The starting design was a nanobody set against a polymerase nucleotidyl transferase domain-containing protein from Synechococcales. Its CDR3 lay along a target strand and reached the neighbouring helices, while CDR1, CDR2 and part of the framework covered adjoining hydrophobic and acidic residues. All structures and binding effects described here were computed, and none was measured in a laboratory.

Target sequence: MATLSAIRQERRSLRLAELKQGVRVVLEDHPLGEVWLFGSLARGDWDAFSDVDLLAISASSADARNLADALQSAGLGDDVLALSTDDWQRLRSGDDPYWRVIGAEALRLDTP

Starting nanobody, numbered sequentially along the chain: EVQLVESGGGLVQAGGSLRLSCVASGITSDLLFMAWYRQPPGNERDWVATIYRDKIYYADSVKGRFTVSRDNAKNTLYLQMNSLEPEDTATYYCWDFKRSIWGQGTLVTVSS

This is the structural model for those sequences.
Amino acid sequence: MATLSAIRQERRSLRLAELKQGVRVVLEDHPLGEVWLFGSLARGDWDAFSDVDLLAISASSADARNLADALQSAGLGDDVLALSTDDWQRLRSGDDPYWRVIGAEALRLDTP
Amino acid sequence: EVQLVESGGGLVQAGGSLRLSCVASGITSDLLFMAWYRQPPGNERDWVATIYRDKIYYADSVKGRFTVSRDNAKNTLYLQMNSLEPEDTATYYCWDFKRSIWGQGTLVTVSS
């Protein structure tokens, strides 16, 4: 008999696989883009009512905004954050505690 | 697209107060993913405060003296600065980190 914890782990794994597949499709048109997951789904404390929080990363802020718009249009996240690569690297190691937490918990979705 | 315009800077004596405004125009910003940074003369930009939905984080150097607020009807983010010190002298920038957009800055000079 599966525990509630085991059921949530399986549902999380299926959700991550769905997200990775959707991201792969979007990145066909954005070949230098990166997509990261953060928030409760990345931490493993996700439930069915939790938001899916995404970072859209590209070399320029404009390209990152275009990727974020594409991810939202594909229904992959409502609040997709758009950052340049330089800003992402700076924020992950900076003094802002909000970005420190994100930098520690974020998972890449754009790699196989 | 979205533009951010800071105002309210000026010269103030130590111990004084100022209120900075950051007005968002263009595509509606919800002001949920915002930050204040400052750049002292001849130095790098330092983090001041981050606004993430209902949560607000402050740098230790300003905690208790600075307060962030927003007025969504006016698309305006505020920074109330009390008990100003000469070390608070800087150009203050607001940043929409959902779309990676910076304002042009407003200068604050605190005289001893």

In CDR3, Trp95 and Phe97 rested on a hydrophobic surface formed by the target's Leu81, Leu83, Leu91, Tyr98 and Trp99. The binder's Lys98 paired backbone to backbone with the target's Ala82, Arg99 formed a salt bridge with Asp69, and Ser100 hydrogen-bonded to Ser61 and Asp87. Elsewhere, the binder's Trp47 and Thr50 held the target's Asp96, Tyr52 and Tyr57 leaned on Tyr98, and Arg53 paired with Asp51 and Asp79. Every edit below was made in the binder and compared with the baseline, the best design up to that point.

Ser100Met made predicted binding much weaker. The serine had hydrogen-bonded to the target's Ser61 and Asp87, whereas the methionine mutant could not be placed reliably on the target. A long, nonpolar side chain probably suited this small polar site poorly.

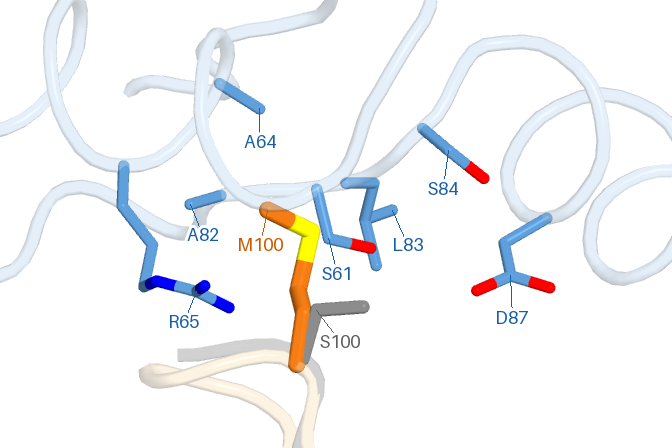
Ser100Met laid onto the earlier design's pose near the target's Ser61, Ala82 and Asp87, with the old side chain gray, the new one orange and target residues blue. In every panel, a dashed line is a polar contact in that particular model; the description keeps to bonds found in a majority of the models.

For the Phe33Tyr/Tyr52His mutant, binding was expected to be much stronger than the baseline's. In CDR1, Phe33 had simply touched the target's Asp79 and Leu81; tyrosine kept the Leu81 contact and added a hydrogen bond to Asp79. In CDR2, histidine lay against the target's Tyr98 as the tyrosine had. Giving a carboxylate a hydroxyl partner was a plausible source of the gain, though the edits were not tested apart. Both were carried forward.

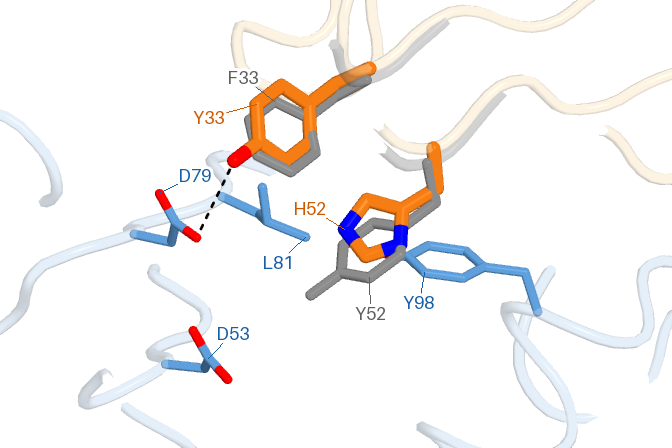
Phe33Tyr/Tyr52His with the target's Asp53, Asp79, Leu81 and Tyr98.

Judged against this new baseline, His52Asp/Ser100Thr conferred diminished binding in the prediction. Asp52 stayed against the target's Tyr98 and hydrogen-bonded to it, but the binder's Tyr57 lost touch with Pro97. Thr100 exchanged the serine's bonds to the target's Ser61 and Arg65 for one to Asp87, and pressed against Ser61 and Ala82. Either the new charge or the extra methyl group could have been responsible.

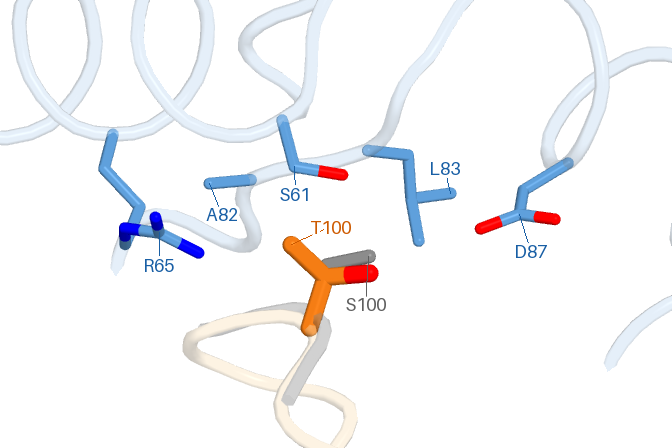
Ser100Thr with the target's Ser61, Arg65, Ala82 and Asp87.

Under Arg99Ser, the modelled interface became much weaker. Serine kept the backbone hydrogen bond and the packing with the target's Arg65, but was too short and uncharged to replace the salt bridge to Asp69. The binder's Ser100 also lost its backbone bond to Arg65. The arginine's pairing with Asp69 apparently outweighed the cost of sitting near another positive charge.

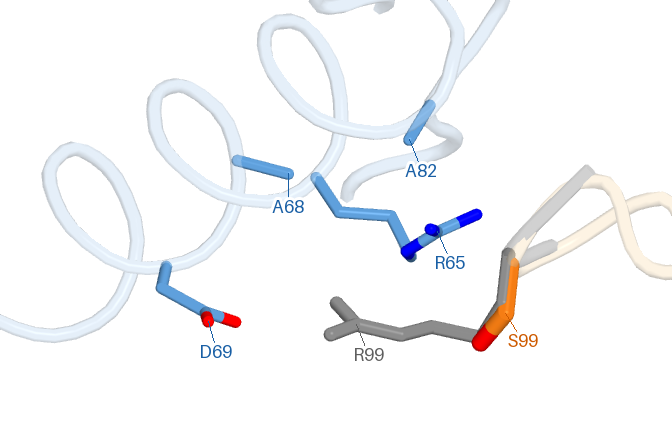
Arg99Ser with the target's Arg65, Ala68 and Asp69.

Following Ser100Gly, the complex showed sharply impaired predicted binding. Glycine made a backbone hydrogen bond to the target's Ser61, but the bond to Arg65 disappeared, as did the neighbouring salt bridge from the binder's Arg99 to Asp69. Removing the side chain may have loosened this stretch of CDR3, so smallness alone did not seem to be enough.

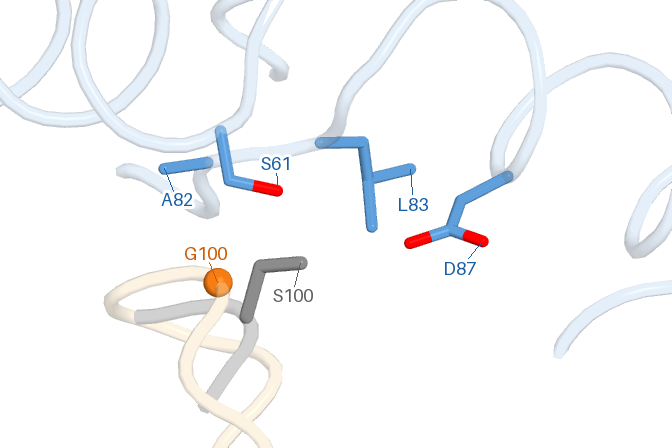
Ser100Gly with the target's Ser61, Ala82 and Asp87.

With Tyr33Trp/Arg99Lys, the target was predicted to be bound far worse than by the baseline. Tryptophan lay against the target's Phe38 and Leu81 but gave up the hydrogen bond to Asp79, and lysine kept only the backbone bond to Arg65. Contacts shifted more widely too: the binder's Lys98 picked up a salt bridge with Asp79, while Phe97 came off the target's Tyr98. Each edit removed a bond to an aspartate, so both may have contributed.

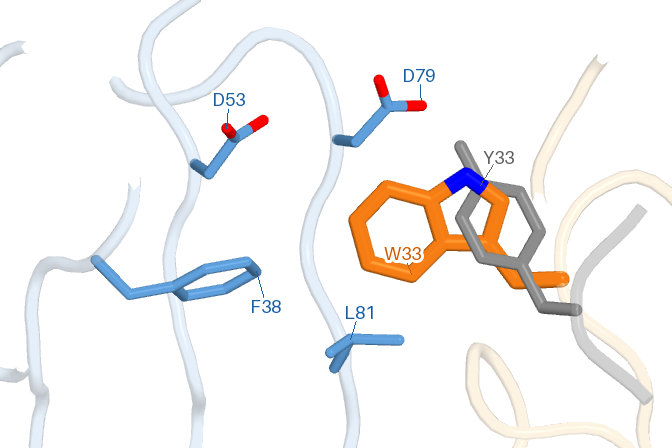
Tyr33Trp with the target's Phe38, Asp79 and Leu81.

Phe97Tyr made computed binding much weaker. The ring still sat against the target's Tyr98 and Trp99, and the binder's His52 even gained a hydrogen bond to Tyr98, so the contacts did not explain the loss. One possibility was that the added hydroxyl entered a hydrophobic site where it had no partner.

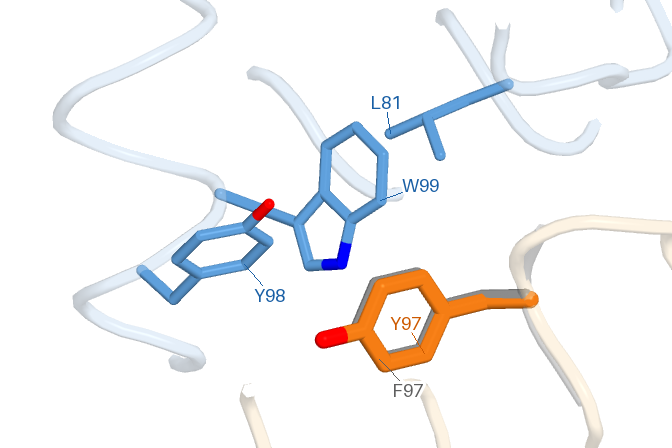
Phe97Tyr with the target's Leu81, Tyr98 and Trp99.

For Thr50His/Phe97Leu, binding was expected to be weaker than the baseline's. His50 preserved the threonine's hydrogen bond to the target's Asp96 and reached Trp99. Leu97 kept the phenylalanine's partners, adding Leu81 and a backbone bond to Ala82. However, the binder's Trp47 lost its bond to Asp96, which Tyr37 now engaged, and the binder's Asp46 came close to the like-charged Asp95 of the target. This rearrangement around the acidic loop may have cost more than the new packing returned.

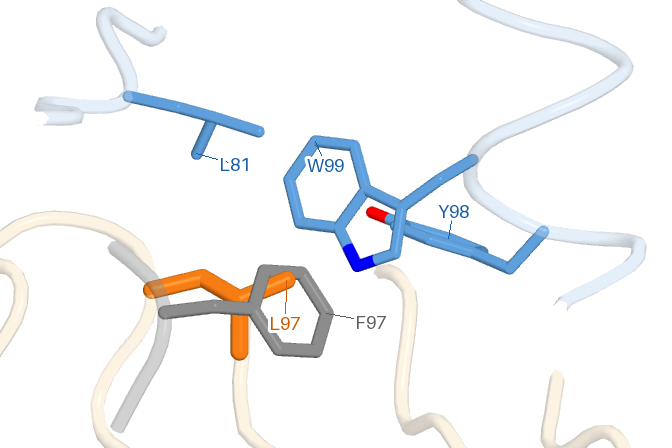
Phe97Leu with the target's Leu81, Tyr98 and Trp99.

Relative to the baseline, His52Leu/Arg99Tyr conferred greatly diminished predicted binding. Leucine still touched the target's Tyr98, although the binder's Tyr57 no longer did. Tyr99 lay against the target's Arg65 and kept the backbone bond, but could form no salt bridge with Asp69. That echoed the serine mutant, though the leucine may have shared the blame.

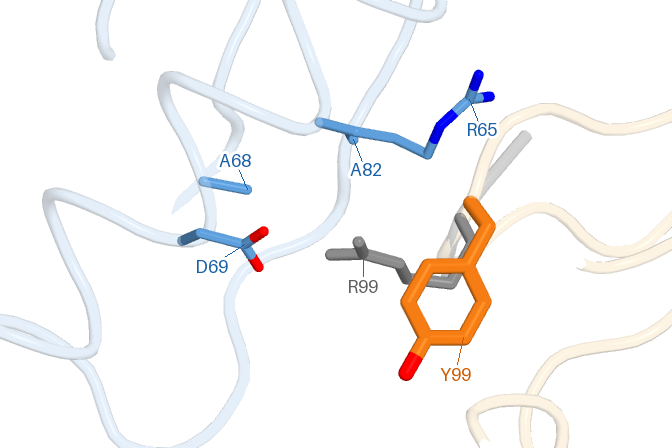
Arg99Tyr with the target's Arg65, Ala68 and Asp69.

Under Tyr57Phe/Arg99Lys, the interface was predicted to become much weaker. In CDR2, Phe57 kept the target's Tyr98 but lost Pro97. Lys99 stayed against the target's Arg65 and once more failed to pair with Asp69. Although neither lysine mutant isolated that edit, both suggested that the reach and shape of arginine's guanidinium mattered as well as its charge.

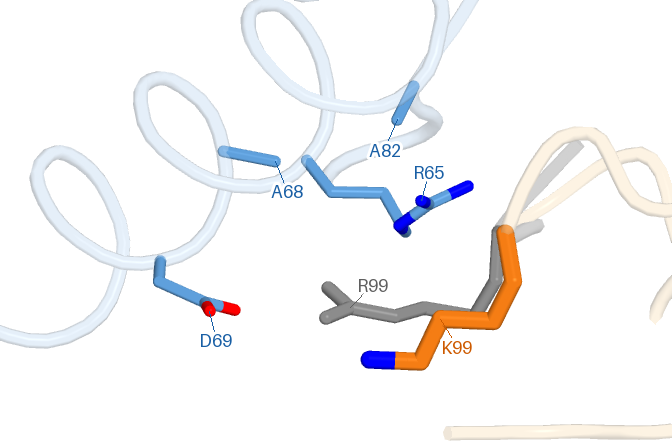
Arg99Lys with the target's Arg65, Ala68 and Asp69.

Following Lys55Glu, the complex showed improved binding in the prediction. Neither side chain at this CDR2 position made a persistent contact with the target, so the contacts offered no explanation. The charge reversal might have acted through the loop's conformation or longer-range electrostatics. The edit joined Phe33Tyr/Tyr52His in the baseline.

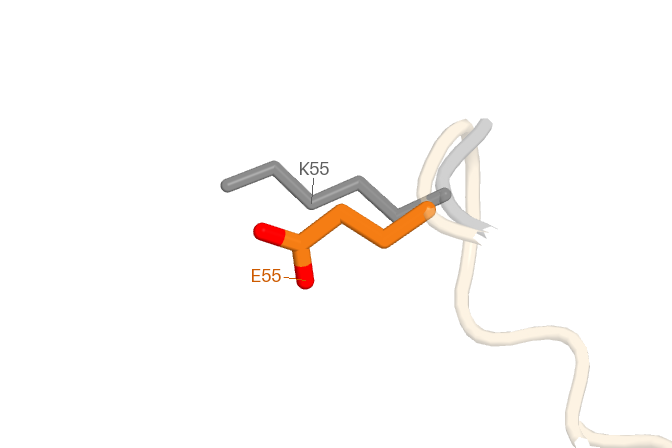
Lys55Glu, with no target residue close enough to be drawn.

With Arg53Lys/Phe97Tyr, the target was expected to be bound far worse than by the baseline. Arg53 had bridged the target's Asp51 and Asp79, whereas lysine held only Asp79. Tyr97 kept the phenylalanine's hydrophobic partners, but the binder's Tyr33 came away from Leu81. Since Phe97Tyr had already been very costly alone, the result said little about the lysine itself.

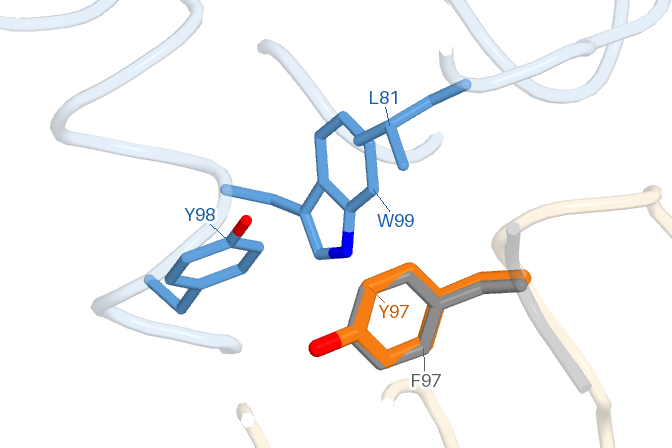
Phe97Tyr with the target's Leu81, Tyr98 and Trp99.

Trp95Tyr/Arg99His made predicted binding much weaker. The tryptophan had covered the target's Leu83 and Leu91; the smaller tyrosine kept Leu91, lost Leu83 and hydrogen-bonded to Asp87. Histidine remained against the target's Arg65 without bridging to Asp69. The new hydrogen bond apparently could not make up for the combined loss of hydrophobic cover and the salt bridge.

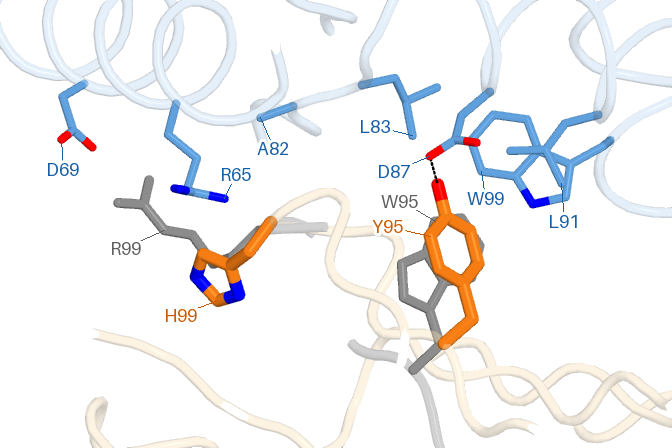
Trp95Tyr/Arg99His with the target's Arg65, Asp69, Leu83, Asp87 and Leu91.

For the Ser100Leu mutant, binding was expected to be much weaker than the baseline's. The serine had hydrogen-bonded to the target's Ser61, and with leucine no dependable binding arrangement emerged. As with methionine, nonpolar bulk was the likely problem.

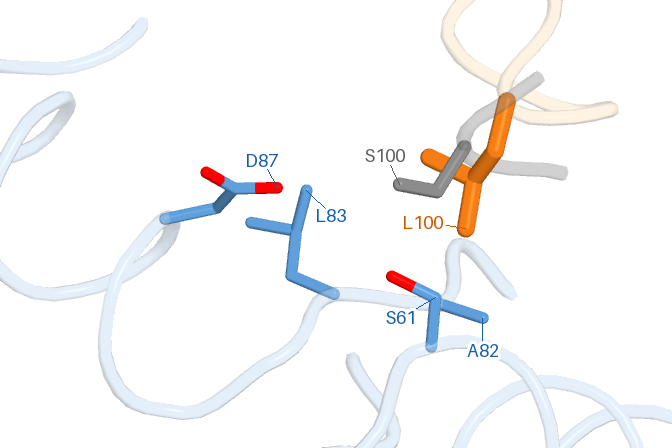
Ser100Leu with the target's Ser61, Ala82, Leu83 and Asp87.

Judged against the baseline, Ser100Trp conferred greatly diminished computed binding. Where serine had bonded to the target's Ser61, tryptophan left the placement of the whole nanobody uncertain. The indole was presumably too large to fit between the target's helices and strand without disturbing CDR3.

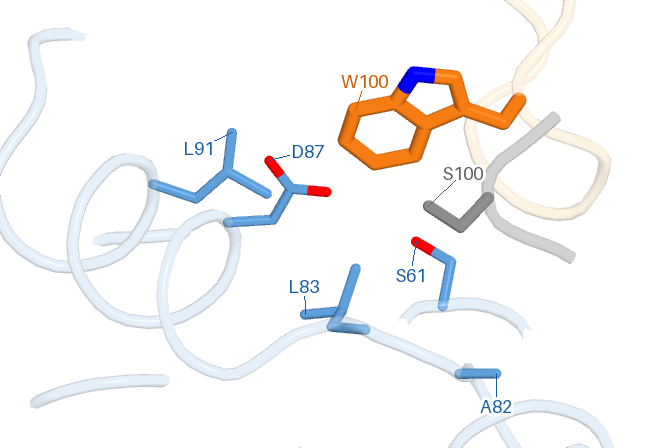
Ser100Trp with the target's Ser61, Leu83, Asp87 and Leu91.

Under Thr50Tyr/Lys98Gln, the modelled interface became much weaker. Gln98 reproduced the lysine's packing on the target's Leu81 and its backbone pairing with Ala82. Tyr50 retained the threonine's contacts and added a hydrogen bond to the target's Trp99. Yet, as with histidine there, the binder's Trp47 lost its hold on Asp95 and Asp96, and Tyr57 left Pro97. A ring at position 50 seemed to displace its neighbours, although the loss of the lysine's charge could also have mattered.

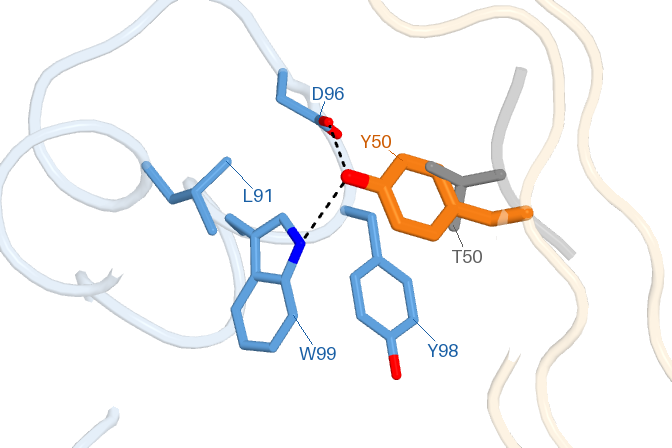
Thr50Tyr with the target's Asp96, Tyr98 and Trp99.

Following Arg99His, the complex showed severely impaired predicted binding. Histidine kept the backbone bond to the target's Arg65 but lost both the packing against it and the salt bridge to Asp69. This edit was therefore enough for a large loss, which left the effect of the earlier Trp95Tyr unresolved.

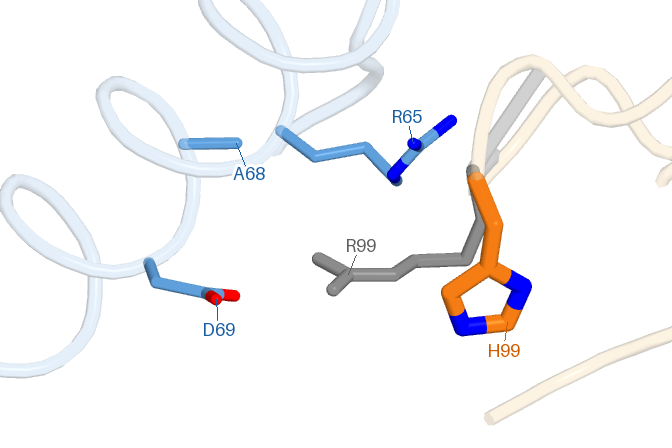
Arg99His with the target's Arg65, Ala68 and Asp69.

With Arg99Asp/Ser100Tyr, the target was predicted to be bound far worse than by the baseline. Asp99 kept only the backbone bond to the target's Arg65 and did not pair with its charge. Tyr100 lay against the target's Ser61 and Asp87, hydrogen-bonding to the latter in place of the former. The binder's Lys98 also lost its backbone pairing with Ala82, suggesting that the two edits together had pulled CDR3 off the strand.

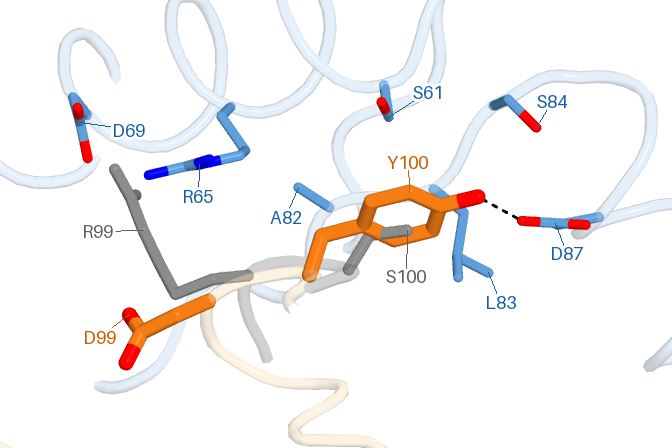
Arg99Asp/Ser100Tyr with the target's Ser61, Arg65, Asp69, Ala82 and Asp87.

Leu32Asn made predicted binding stronger. Neither residue at this CDR1 position stayed in contact with the target, so the contacts did not account for the gain. An indirect effect on the loop carrying the binder's Tyr33 was conceivable. The edit was kept.

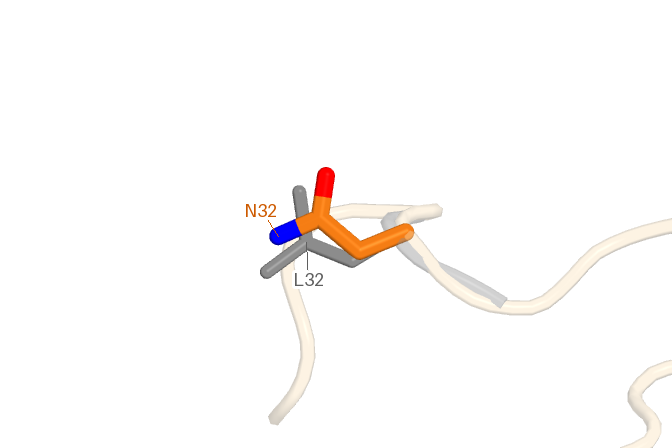
Leu32Asn, with no target residue close enough to be drawn.

The best design overall was thus Leu32Asn/Phe33Tyr/Tyr52His/Lys55Glu, with a confidently modelled interface and predicted binding far better than at the start. In this model the binder's Glu1 and Ile101 also met the target's Arg65, and Tyr37 hydrogen-bonded to Arg90. Ser100 bonded to Arg65 and the backbone of Ala82, while Arg53 paired with Asp79 alone.

Final sequence: EVQLVESGGGLVQAGGSLRLSCVASGITSDLNYMAWYRQPPGNERDWVATIHRDEIYYADSVKGRFTVSRDNAKNTLYLQMNSLEPEDTATYYCWDFKRSIWGQGTLVTVSS

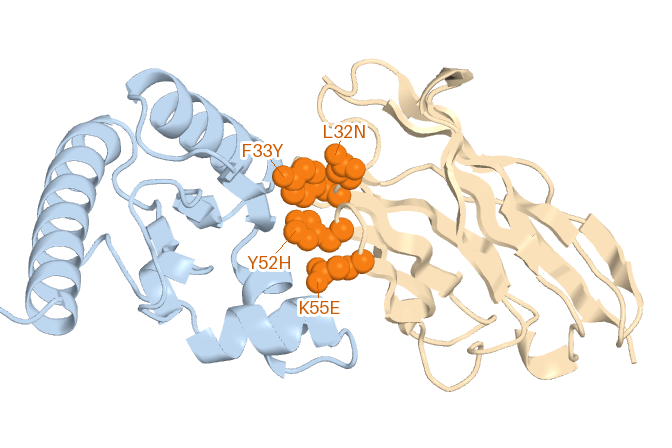
The whole final complex, with the target pale blue, the binder pale orange and the side chains that differ from the start as orange spheres.

For this target, the predictions favored a CDR3 whose backbone paired with the target's Ala82 at binder position 98, flanked by hydrophobic rings and precise polar contacts. The clearest preferences were for phenylalanine, without a hydroxyl, at 97 against the target's Tyr98 and Trp99, arginine at 99 to reach Asp69, and a small, polar serine at 100. Less firmly, since these were only changed in pairs, they favored tryptophan at 95 over the target's Leu83 and Leu91, a compact threonine at 50 beside Asp96, tyrosine at 33 and arginine at 53 facing Asp79, and histidine at 52 and tyrosine at 57 against Tyr98. They disfavored any tested replacement of Arg99, either bulk or glycine at 100, and edits that pulled the binder's Trp47 off the acidic loop, even when new contacts appeared. The remaining predicted gains came from Asn32 and Glu55, polar residues outside the direct interface.